# Fitting a minibinder to a Tenacibaculum LEA-2 protein

The surface this binder covers is a largely hydrophobic helix, with strands and loops along one side and polar residues at its end. It belongs to a late embryogenesis abundant protein of the LEA-2 subgroup, from Tenacibaculum. The 86-residue minibinder meets it mainly with its first and fourth helices.

Target sequence: MNKIIKFGGLIAVSGLATYLYLRKKNIDRLTESLEISIIDVNKFKLNINRLKADLYFKIHNPTLESLNVAAGGIVIKTLRVYDKKSKKQLALTDLNITNFKLDAKGSFYLPAVQISIPLITGAMLVLTQLNDNKADFMDRLYFEIDISVMNISKTITI

Starting binder: SAEMAREVRRAVIVVILLAFIPSLEIKLENVQYAIRVFARALEYAANSPAVQRDPDGRKHTRETRGLHIQATKLRRKLQRQIAAQQ

Predicted structure:
Amino acid sequence: MNKIIKFGGLIAVSGLATYLYLRKKNIDRLTESLEISIIDVNKFKLNINRLKADLYFKIHNPTLESLNVAAGGIVIKTLRVYDKKSKKQLALTDLNITNFKLDAKGSFYLPAVQISIPLITGAMLVLTQLNDNKADFMDRLYFEIDISVMNISKTITI
Amino acid sequence: SAEMAREVRRAVIVVILLAFIPSLEIKLENVQYAIRVFARALEYAANSPAVQRDPDGRKHTRETRGLHIQATKLRRKLQRQIAAQQ
Repeated sequence: MNKIIKFGGLIAVSGLATYLYLRKKNIDRLTESLEISIIDVNKFKLNINRLKADLYFKIHNPTLESLNVAAGGIVIKTLRVYDKKSKKQLALTDLNITNFKLDAKGSFYLPAVQISIPLITGAMLVLTQLNDNKADFMDRLYFEIDISVMNISKTITI
Repeated sequence: SAEMAREVRRAVIVVILLAFIPSLEIKLENVQYAIRVFARALEYAANSPAVQRDPDGRKHTRETRGLHIQATKLRRKLQRQIAAQQ
């Protein structure tokens, strides 16, 4: 085998590794720039000891750069729901949205996410919301979304 | 008691439904009902050594006390809001 071909192969592999690193870093920056919001809550149901509801999320890319990752992609894995005050985890839902992409200035609407919280917790959330003059019952909650970018996991808090 | 637990559950449901009641006067009536139930449940717990010894009983008592405090605050707020409309 020619020594020039062997050294050219090593340079090409190093260049590819550098390109992939820089691409991953840029994609991470874009995913960290995403804005996630709750746009609707409906289908309230009362079971024996639990309050259920459907949450509707919007993910918005406020940048001028499109988030589009080919093979390996972006996977939106799980959503975890917490009470802001107690930090207690109230729900965990598997989303498993594969091949996620989002154009510059674009928005993506998640499928409905069902949550289920104990009735006493739900009642406390309603009372504190009404006492604080907050317009949105959901201001008492925060969320963590687990994603995978090019098979590297990270968590976004909203 | 089982009857007290069922009554507390009904009051908890009434509290949740406050989010869907637009009338301040109807909200006030329902929050006053819930306050009465929570007060009775707290009195029952205070007079029940079995509840006091049980960790689950103590947890439910703490939760009920929190609900009673917040419901009492809401009653005062609703009374002020109704007075301000006049």

All structures are computed, and every binding change reflects how a prediction model rates the interface, not a measurement. Each round mutates the parent, the best binder so far.

## Round 1: Leu18Arg, Ala19Leu, Lys27Arg

Problem: Binder Leu18 grazes target Leu127 and Leu130, while Ala19 touches target Val126 and Lys27 target Leu130. What happens with arginine in place of Leu18 and Lys27, and leucine in place of Ala19?

Solution: The variant is predicted to bind worse. Neither arginine makes steady contact, and Leu19 sits against target Leu130 instead of Val126. Binder Val15 loses its contacts, suggesting that the first helix shifts.

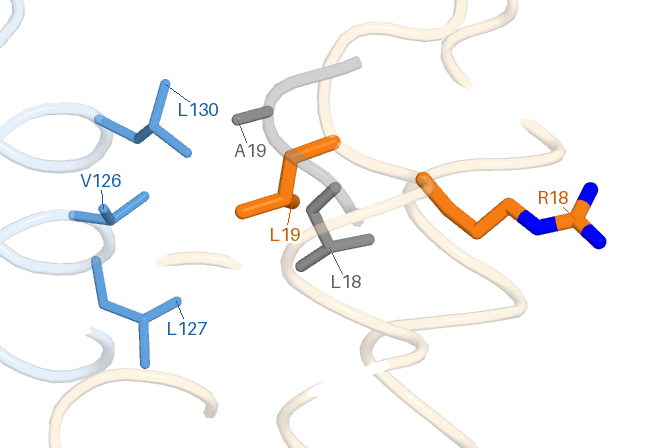
Ala19Leu and Leu18Arg near target Val126, Leu127 and Leu130, with old side chains gray, new ones orange and target residues blue. Each close-up shows one of several predicted models, with close polar atoms joined by dashes; some don't hold up in repeat predictions, and the text doesn't count them.

## Round 2: Ala5Glu, Val12Ile

Problem: Binder Ala5 has no steady partner, and Val12 rests on target Leu119 and Ile120. What about glutamate in place of Ala5 and isoleucine in place of Val12?

Solution: The pair is predicted to be harmless but no help, so the parent stays. Glu5 finds no partner either, and Ile12, similarly branched and hydrophobic, keeps valine's contacts.

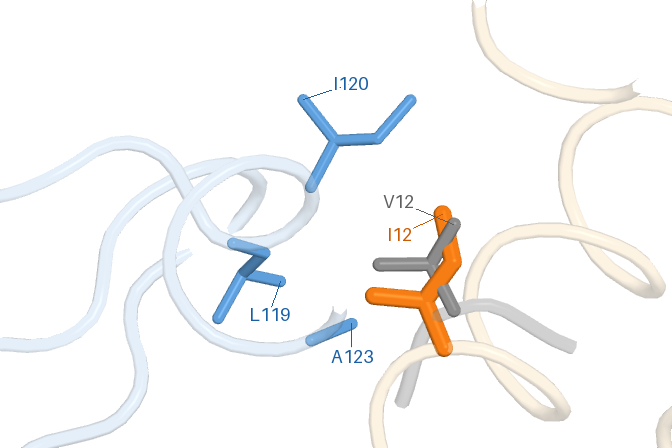
Val12Ile beside target Leu119, Ile120 and Ala123.

## Round 3: Ile16Lys, Leu74Lys

Problem: Binder Ile16 nestles among target Leu51, Leu119, Gly122 and Ala123. Leu74 touches target Leu130 and makes a backbone hydrogen bond to Asn131. How does lysine in place of both fare?

Solution: It ranks far lower, with no reliable binding arrangement. Burying charges among hydrophobic residues is probably costly.

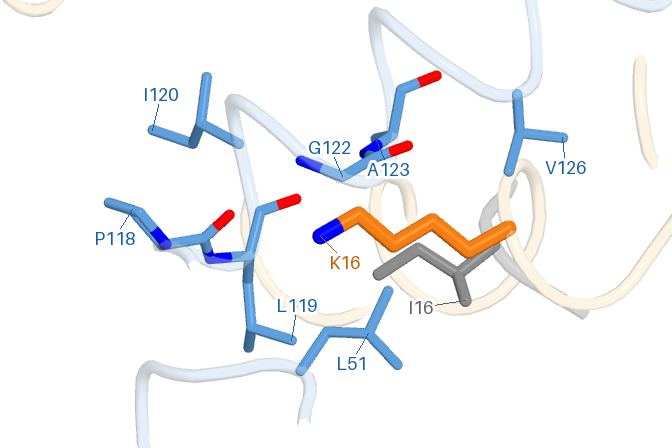
Ile16Lys overlaid on the parent's pose, near target Leu51, Leu119, Gly122 and Ala123.

## Round 4: Gly57Ala, Gln70His

Problem: Binder Gly57 has no steady contact. Gln70 lies against target Met124, Leu127 and Thr128 and hydrogen-bonds to Asn131. What do alanine in place of Gly57 and histidine in place of Gln70 do?

Solution: This design is predicted to bind better and becomes the parent. His70 keeps target Met124, Leu127 and a backbone bond to Asn131, and adds a hydrogen bond to Asp136. Binder Arg9 now reaches target Asn49, and Ala19 reaches target Phe44. Histidine's polar ring may suit this hydrophobic edge, though Ala57 could also help by steadying its helix.

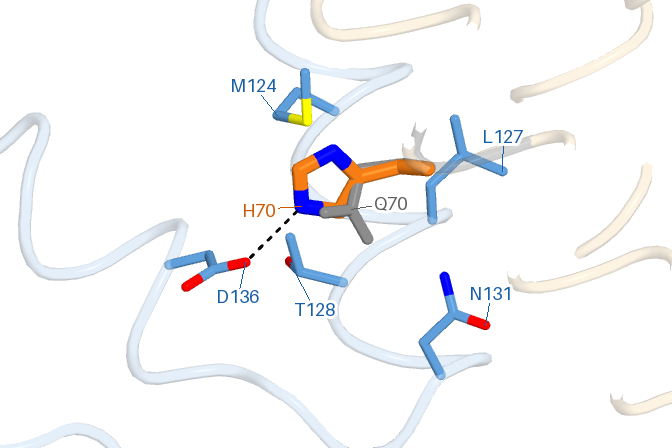
Gln70His among target Met124, Leu127, Asn131 and Asp136.

## Round 5: Val12Leu, Glu63Gln, His70Glu

Problem: Binder Val12 touches target Leu119 and Ile120, Glu63 forms a salt bridge with target Arg140, and His70 bonds to target Asp136. What follows from leucine in place of Val12, glutamine in place of Glu63 and glutamate in place of His70?

Solution: The trio underperforms in silico. Leu12 adds target Ala123, but the Arg140 and Asp136 links vanish. Neutral glutamine cannot form a salt bridge, and glutamate may repel the aspartate.

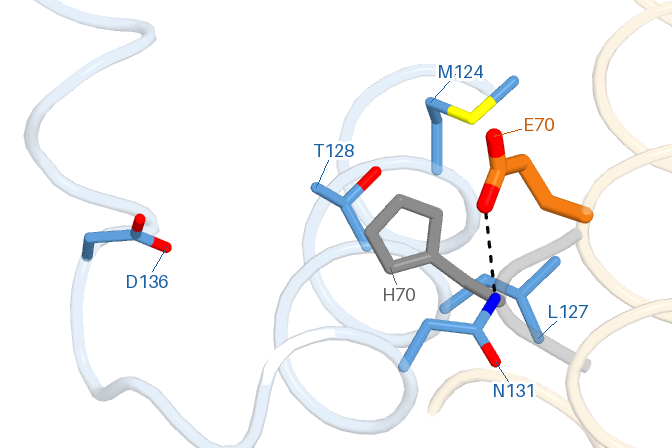
His70Glu near target Met124, Asn131 and Asp136.

## Round 6: Leu18Met, His70Lys

Problem: Binder Leu18 now leans on target Leu130, and His70 bonds to target Asp136. How about methionine in place of Leu18 and lysine in place of His70?

Solution: Binding is predicted to be weaker. Met18 keeps its partner, but Lys70 misses Asp136 and binder Glu63 loses its salt bridge. Positive charge alone seems a poor substitute for the ring.

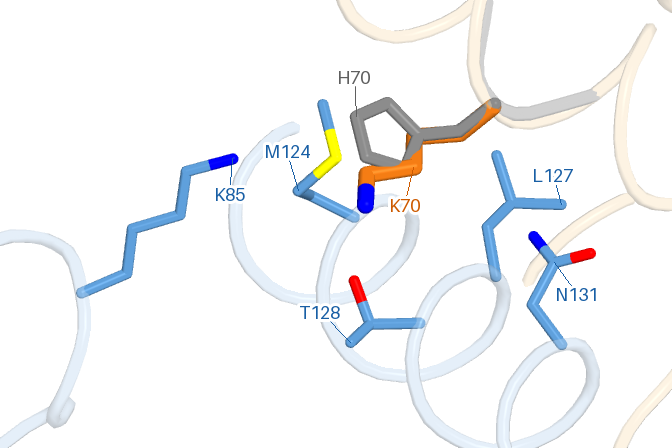
His70Lys beside target Met124, Leu127 and Asn131.

## Round 7: Val12Thr, Ile16Asn

Problem: Binder Val12 and Ile16 share target Leu119, and Ile16 also reaches target Leu46 and Leu51. What comes of threonine in place of Val12 and asparagine in place of Ile16?

Solution: The variant ranks far lower, and the model cannot place it confidently. Two polar substitutions together may strip too much hydrophobic cover, but neither can be blamed alone.

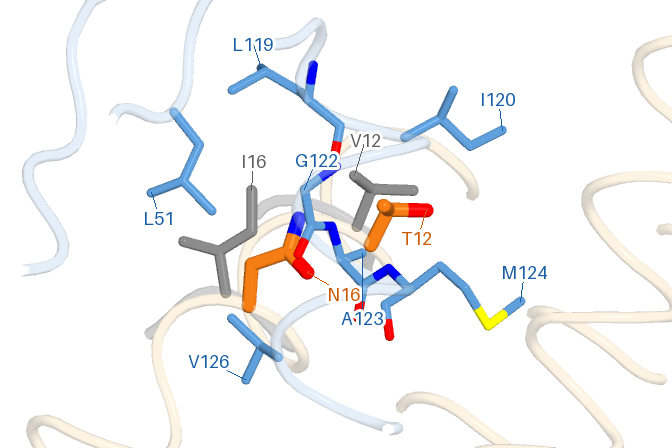
Ile16Asn and Val12Thr overlaid on the parent's pose, near target Leu51, Leu119 and Ile120.

## Round 8: Val12Trp, Leu18Glu, Ala71Leu

Problem: Binder Val12, Leu18 and Ala71 touch target Leu119, Leu130 and Leu127, respectively. What happens with tryptophan in place of Val12, glutamate in place of Leu18 and leucine in place of Ala71?

Solution: The set is predicted to be very harmful, and no dependable pose emerges. The larger side chains may crowd the target helix, while glutamate puts charge beside a leucine.

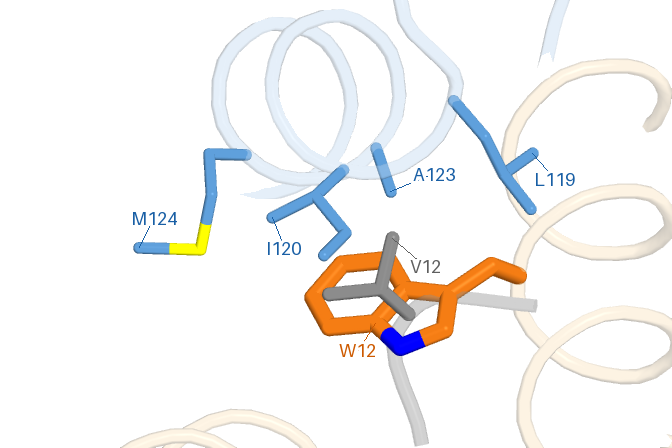
Val12Trp by target Leu119, Ile120, Ala123 and Met124.

## Round 9: Val12Leu, Arg53Ala, His70Gln

Problem: Binder Val12 covers target Leu119 and Ile120, Arg53 has no steady partner, and His70 reaches target Asp136. How do leucine in place of Val12, alanine in place of Arg53 and glutamine in place of His70 compare?

Solution: They are predicted to bind worse. Leu12 adds target Ala123, and Ala53 contacts nothing. Gln70 regains target Thr128 but drops Asp136, and binder Ala19 and Phe20 lose target Phe44. These losses may outweigh the gains.

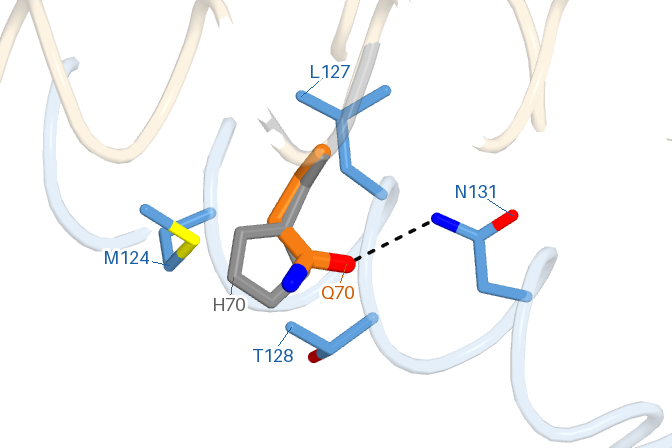
His70Gln against target Met124, Leu127, Thr128 and Asn131.

## Round 10: Leu67Arg, Leu74Tyr

Problem: Binder Leu67 covers target Ile120, Ala123 and Met124, and Leu74 covers target Leu127, Leu130 and Asn131. What about arginine in place of Leu67 and tyrosine in place of Leu74?

Solution: Predicted binding is far worse, leaving the pose uncertain. A charge in the hydrophobic patch, an oversized ring, or both could be responsible.

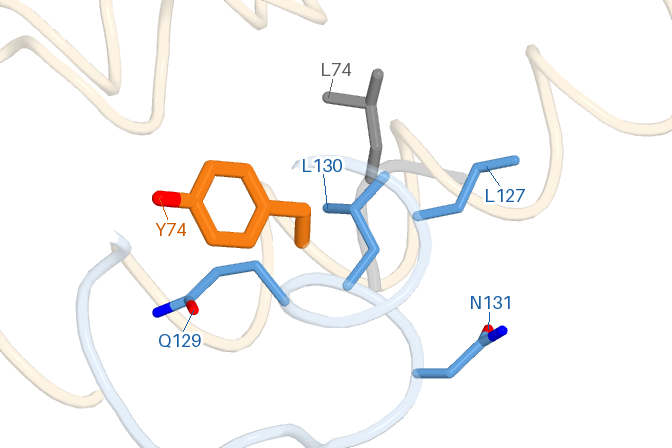
Leu74Tyr near target Leu127, Leu130 and Asn131.

## Round 11: Val12Leu, His70Gln

Problem: Binder Val12 meets target Leu119 and Ile120, and His70 bonds to target Asp136. With Arg53 retained, what do leucine in place of Val12 and glutamine in place of His70 do?

Solution: This pair also ranks lower, so round 9's decline does not require Ala53. Leu12 keeps valine's partners, while Gln70 again misses Asp136. Every replacement of His70 loses that bond, which suggests it matters, although none is tested alone.

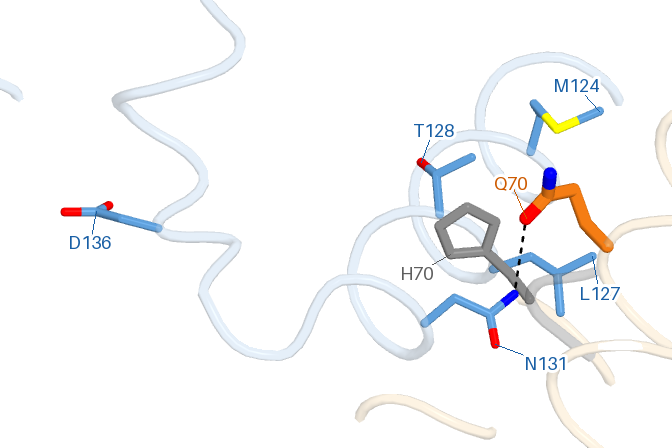
His70Gln near target Thr128, Asn131 and Asp136.

## Round 12: Lys73Ser, Leu74Met

Problem: Binder Lys73 brushes target Asn131 and Asn133, and Leu74 rests on target Leu127, Leu130 and Asn131. How do serine in place of Lys73 and methionine in place of Leu74 fare?

Solution: The variant underperforms badly in silico. Met74 keeps leucine's partners and Ser73 still grazes Asn131. Binder Arg9, Leu18 and Ala19 lose contacts, but these changes hardly explain so large a drop.

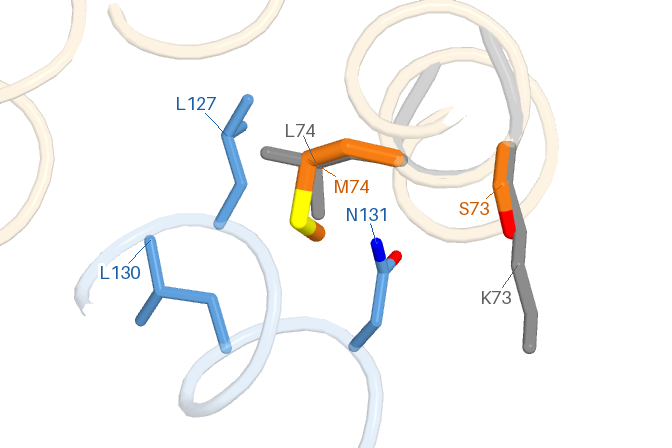
Leu74Met and Lys73Ser beside target Leu127, Leu130 and Asn131.

## Round 13: Ile16Asn, Glu29Pro, Leu67Ile

Problem: Binder Ile16 sits between the target's helix and its Leu46 and Leu51. Glu29 has no steady contact, and Leu67 touches target Ile120, Ala123 and Met124. What comes of asparagine in place of Ile16, proline in place of Glu29 and isoleucine in place of Leu67?

Solution: The design is predicted to bind more tightly and becomes the parent. Asn16 hydrogen-bonds to the backbone of target Leu119, Ile67 keeps Ile120 and Ala123, and Pro29 makes no steady contact. Binder Leu17 and Phe20 gain target Leu46. Unlike round 7, Val12 remains, perhaps sheltering the new bond, though credit belongs to the trio.

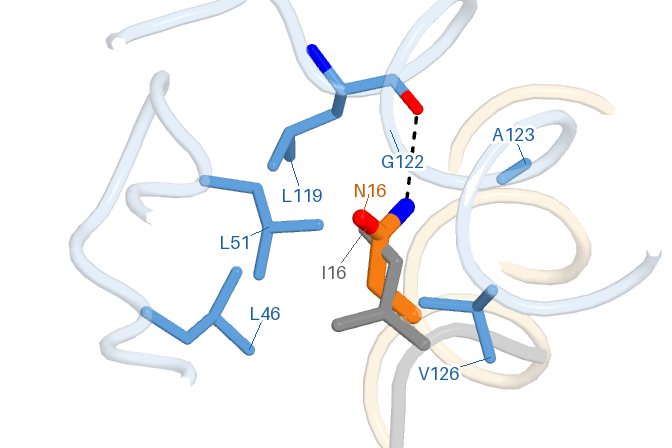
Ile16Asn among target Leu46, Leu119 and Gly122.

## Round 14: Asn16His, Ile67Gly

Problem: Binder Asn16 bonds to target Leu119, and Ile67 covers target Ile120 and Ala123. What about histidine in place of Asn16 and glycine in place of Ile67?

Solution: The pair ranks far lower, without a trustworthy pose. Histidine may be too bulky here, while glycine removes packing and tends to loosen helices.

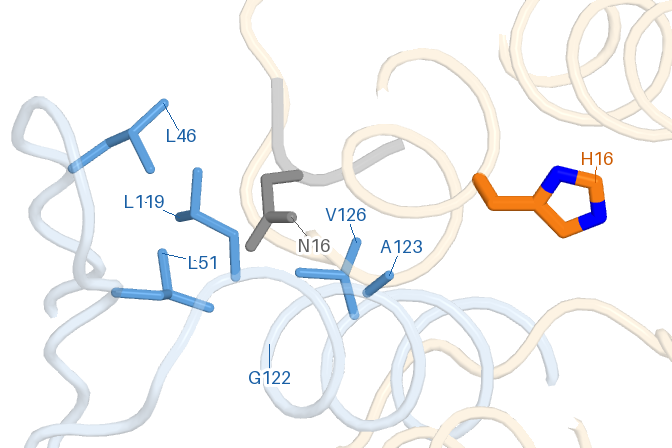
Asn16His overlaid on the parent's pose, near target Leu46, Leu119 and Gly122.

## Round 15: Lys73Val, Lys77Ser

Problem: Binder Lys73 and Lys77 now form salt bridges with target Asp136 and Asp132, respectively. What happens with valine in place of Lys73 and serine in place of Lys77?

Solution: Much weaker binding is predicted, and the placement is unclear. Neither short, neutral residue can form a salt bridge, a plausible cause.

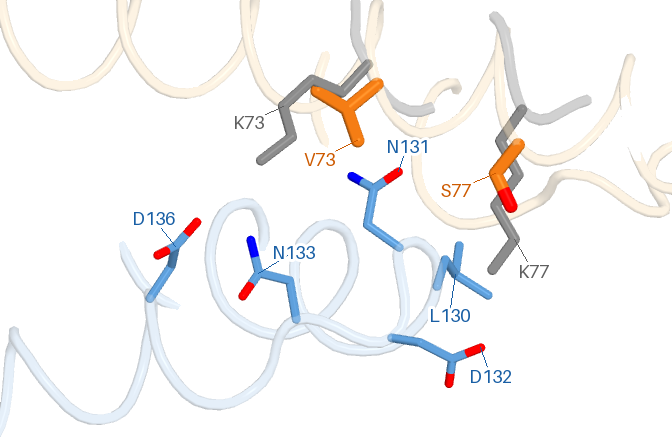
Lys77Ser and Lys73Val overlaid on the parent's pose, near target Asp132 and Asp136.

## Round 16: Leu17Val, Ala19Leu, Lys77Arg

Problem: Binder Leu17 touches target Leu46, Ala19 meets target Phe44 and Val126, and Lys77 pairs with target Asp132. How do valine in place of Leu17, leucine in place of Ala19 and arginine in place of Lys77 compare?

Solution: The combination is predicted to bind far worse and yields no convincing complex. Arginine preserves the charge, so crowding by Leu19 or valine's shorter reach may matter more.

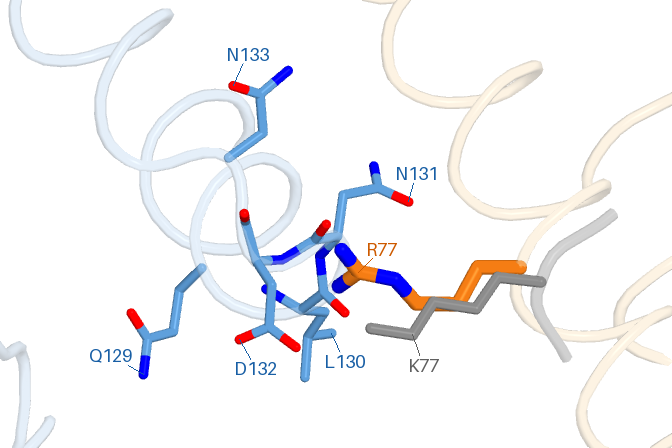
Lys77Arg overlaid on the parent's pose, near target Leu130, Asn131 and Asp132.

## What this target wants

The best design comes from round 13 and carries Asn16, Pro29, Ala57, Ile67 and His70. It ranks far higher than the start, with a confidently predicted interface.

Final binder: SAEMAREVRRAVIVVNLLAFIPSLEIKLPNVQYAIRVFARALEYAANSPAVQRDPDARKHTRETRGIHIHATKLRRKLQRQIAAQQ

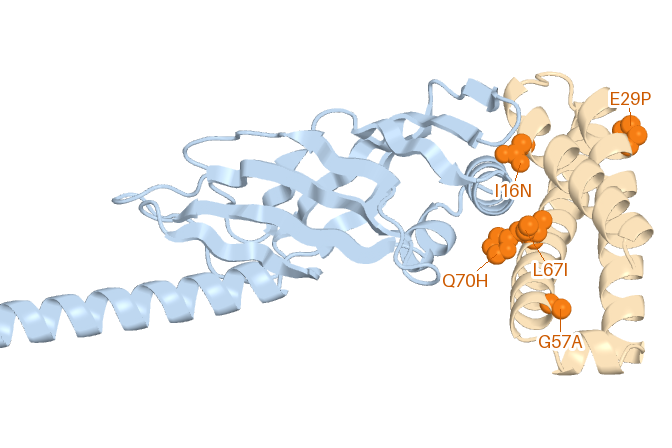
The final complex, with the target pale blue, the binder pale orange and changed side chains as orange spheres.

The predictions favor moderately sized hydrophobic residues along the target helix: binder Val12 (or isoleucine), Val15, Leu18, Ile67 and Leu74, with small alanines at 19 and 71. Binder Leu17 and Phe20 cover the neighboring strand at target Leu46.

They also favor polar groups with definite partners. Binder Asn16 bonds to the backbone of target Leu119, His70 and Lys73 engage target Asp136, Lys77 meets target Asp132, and Glu63 meets target Arg140.

Though the evidence comes from combined mutations, the predictions argue against charges at binder positions 16, 18, 67 and 74, extra bulk at 12, 19, 71 and 74, and giving up His70 or the lysine pair.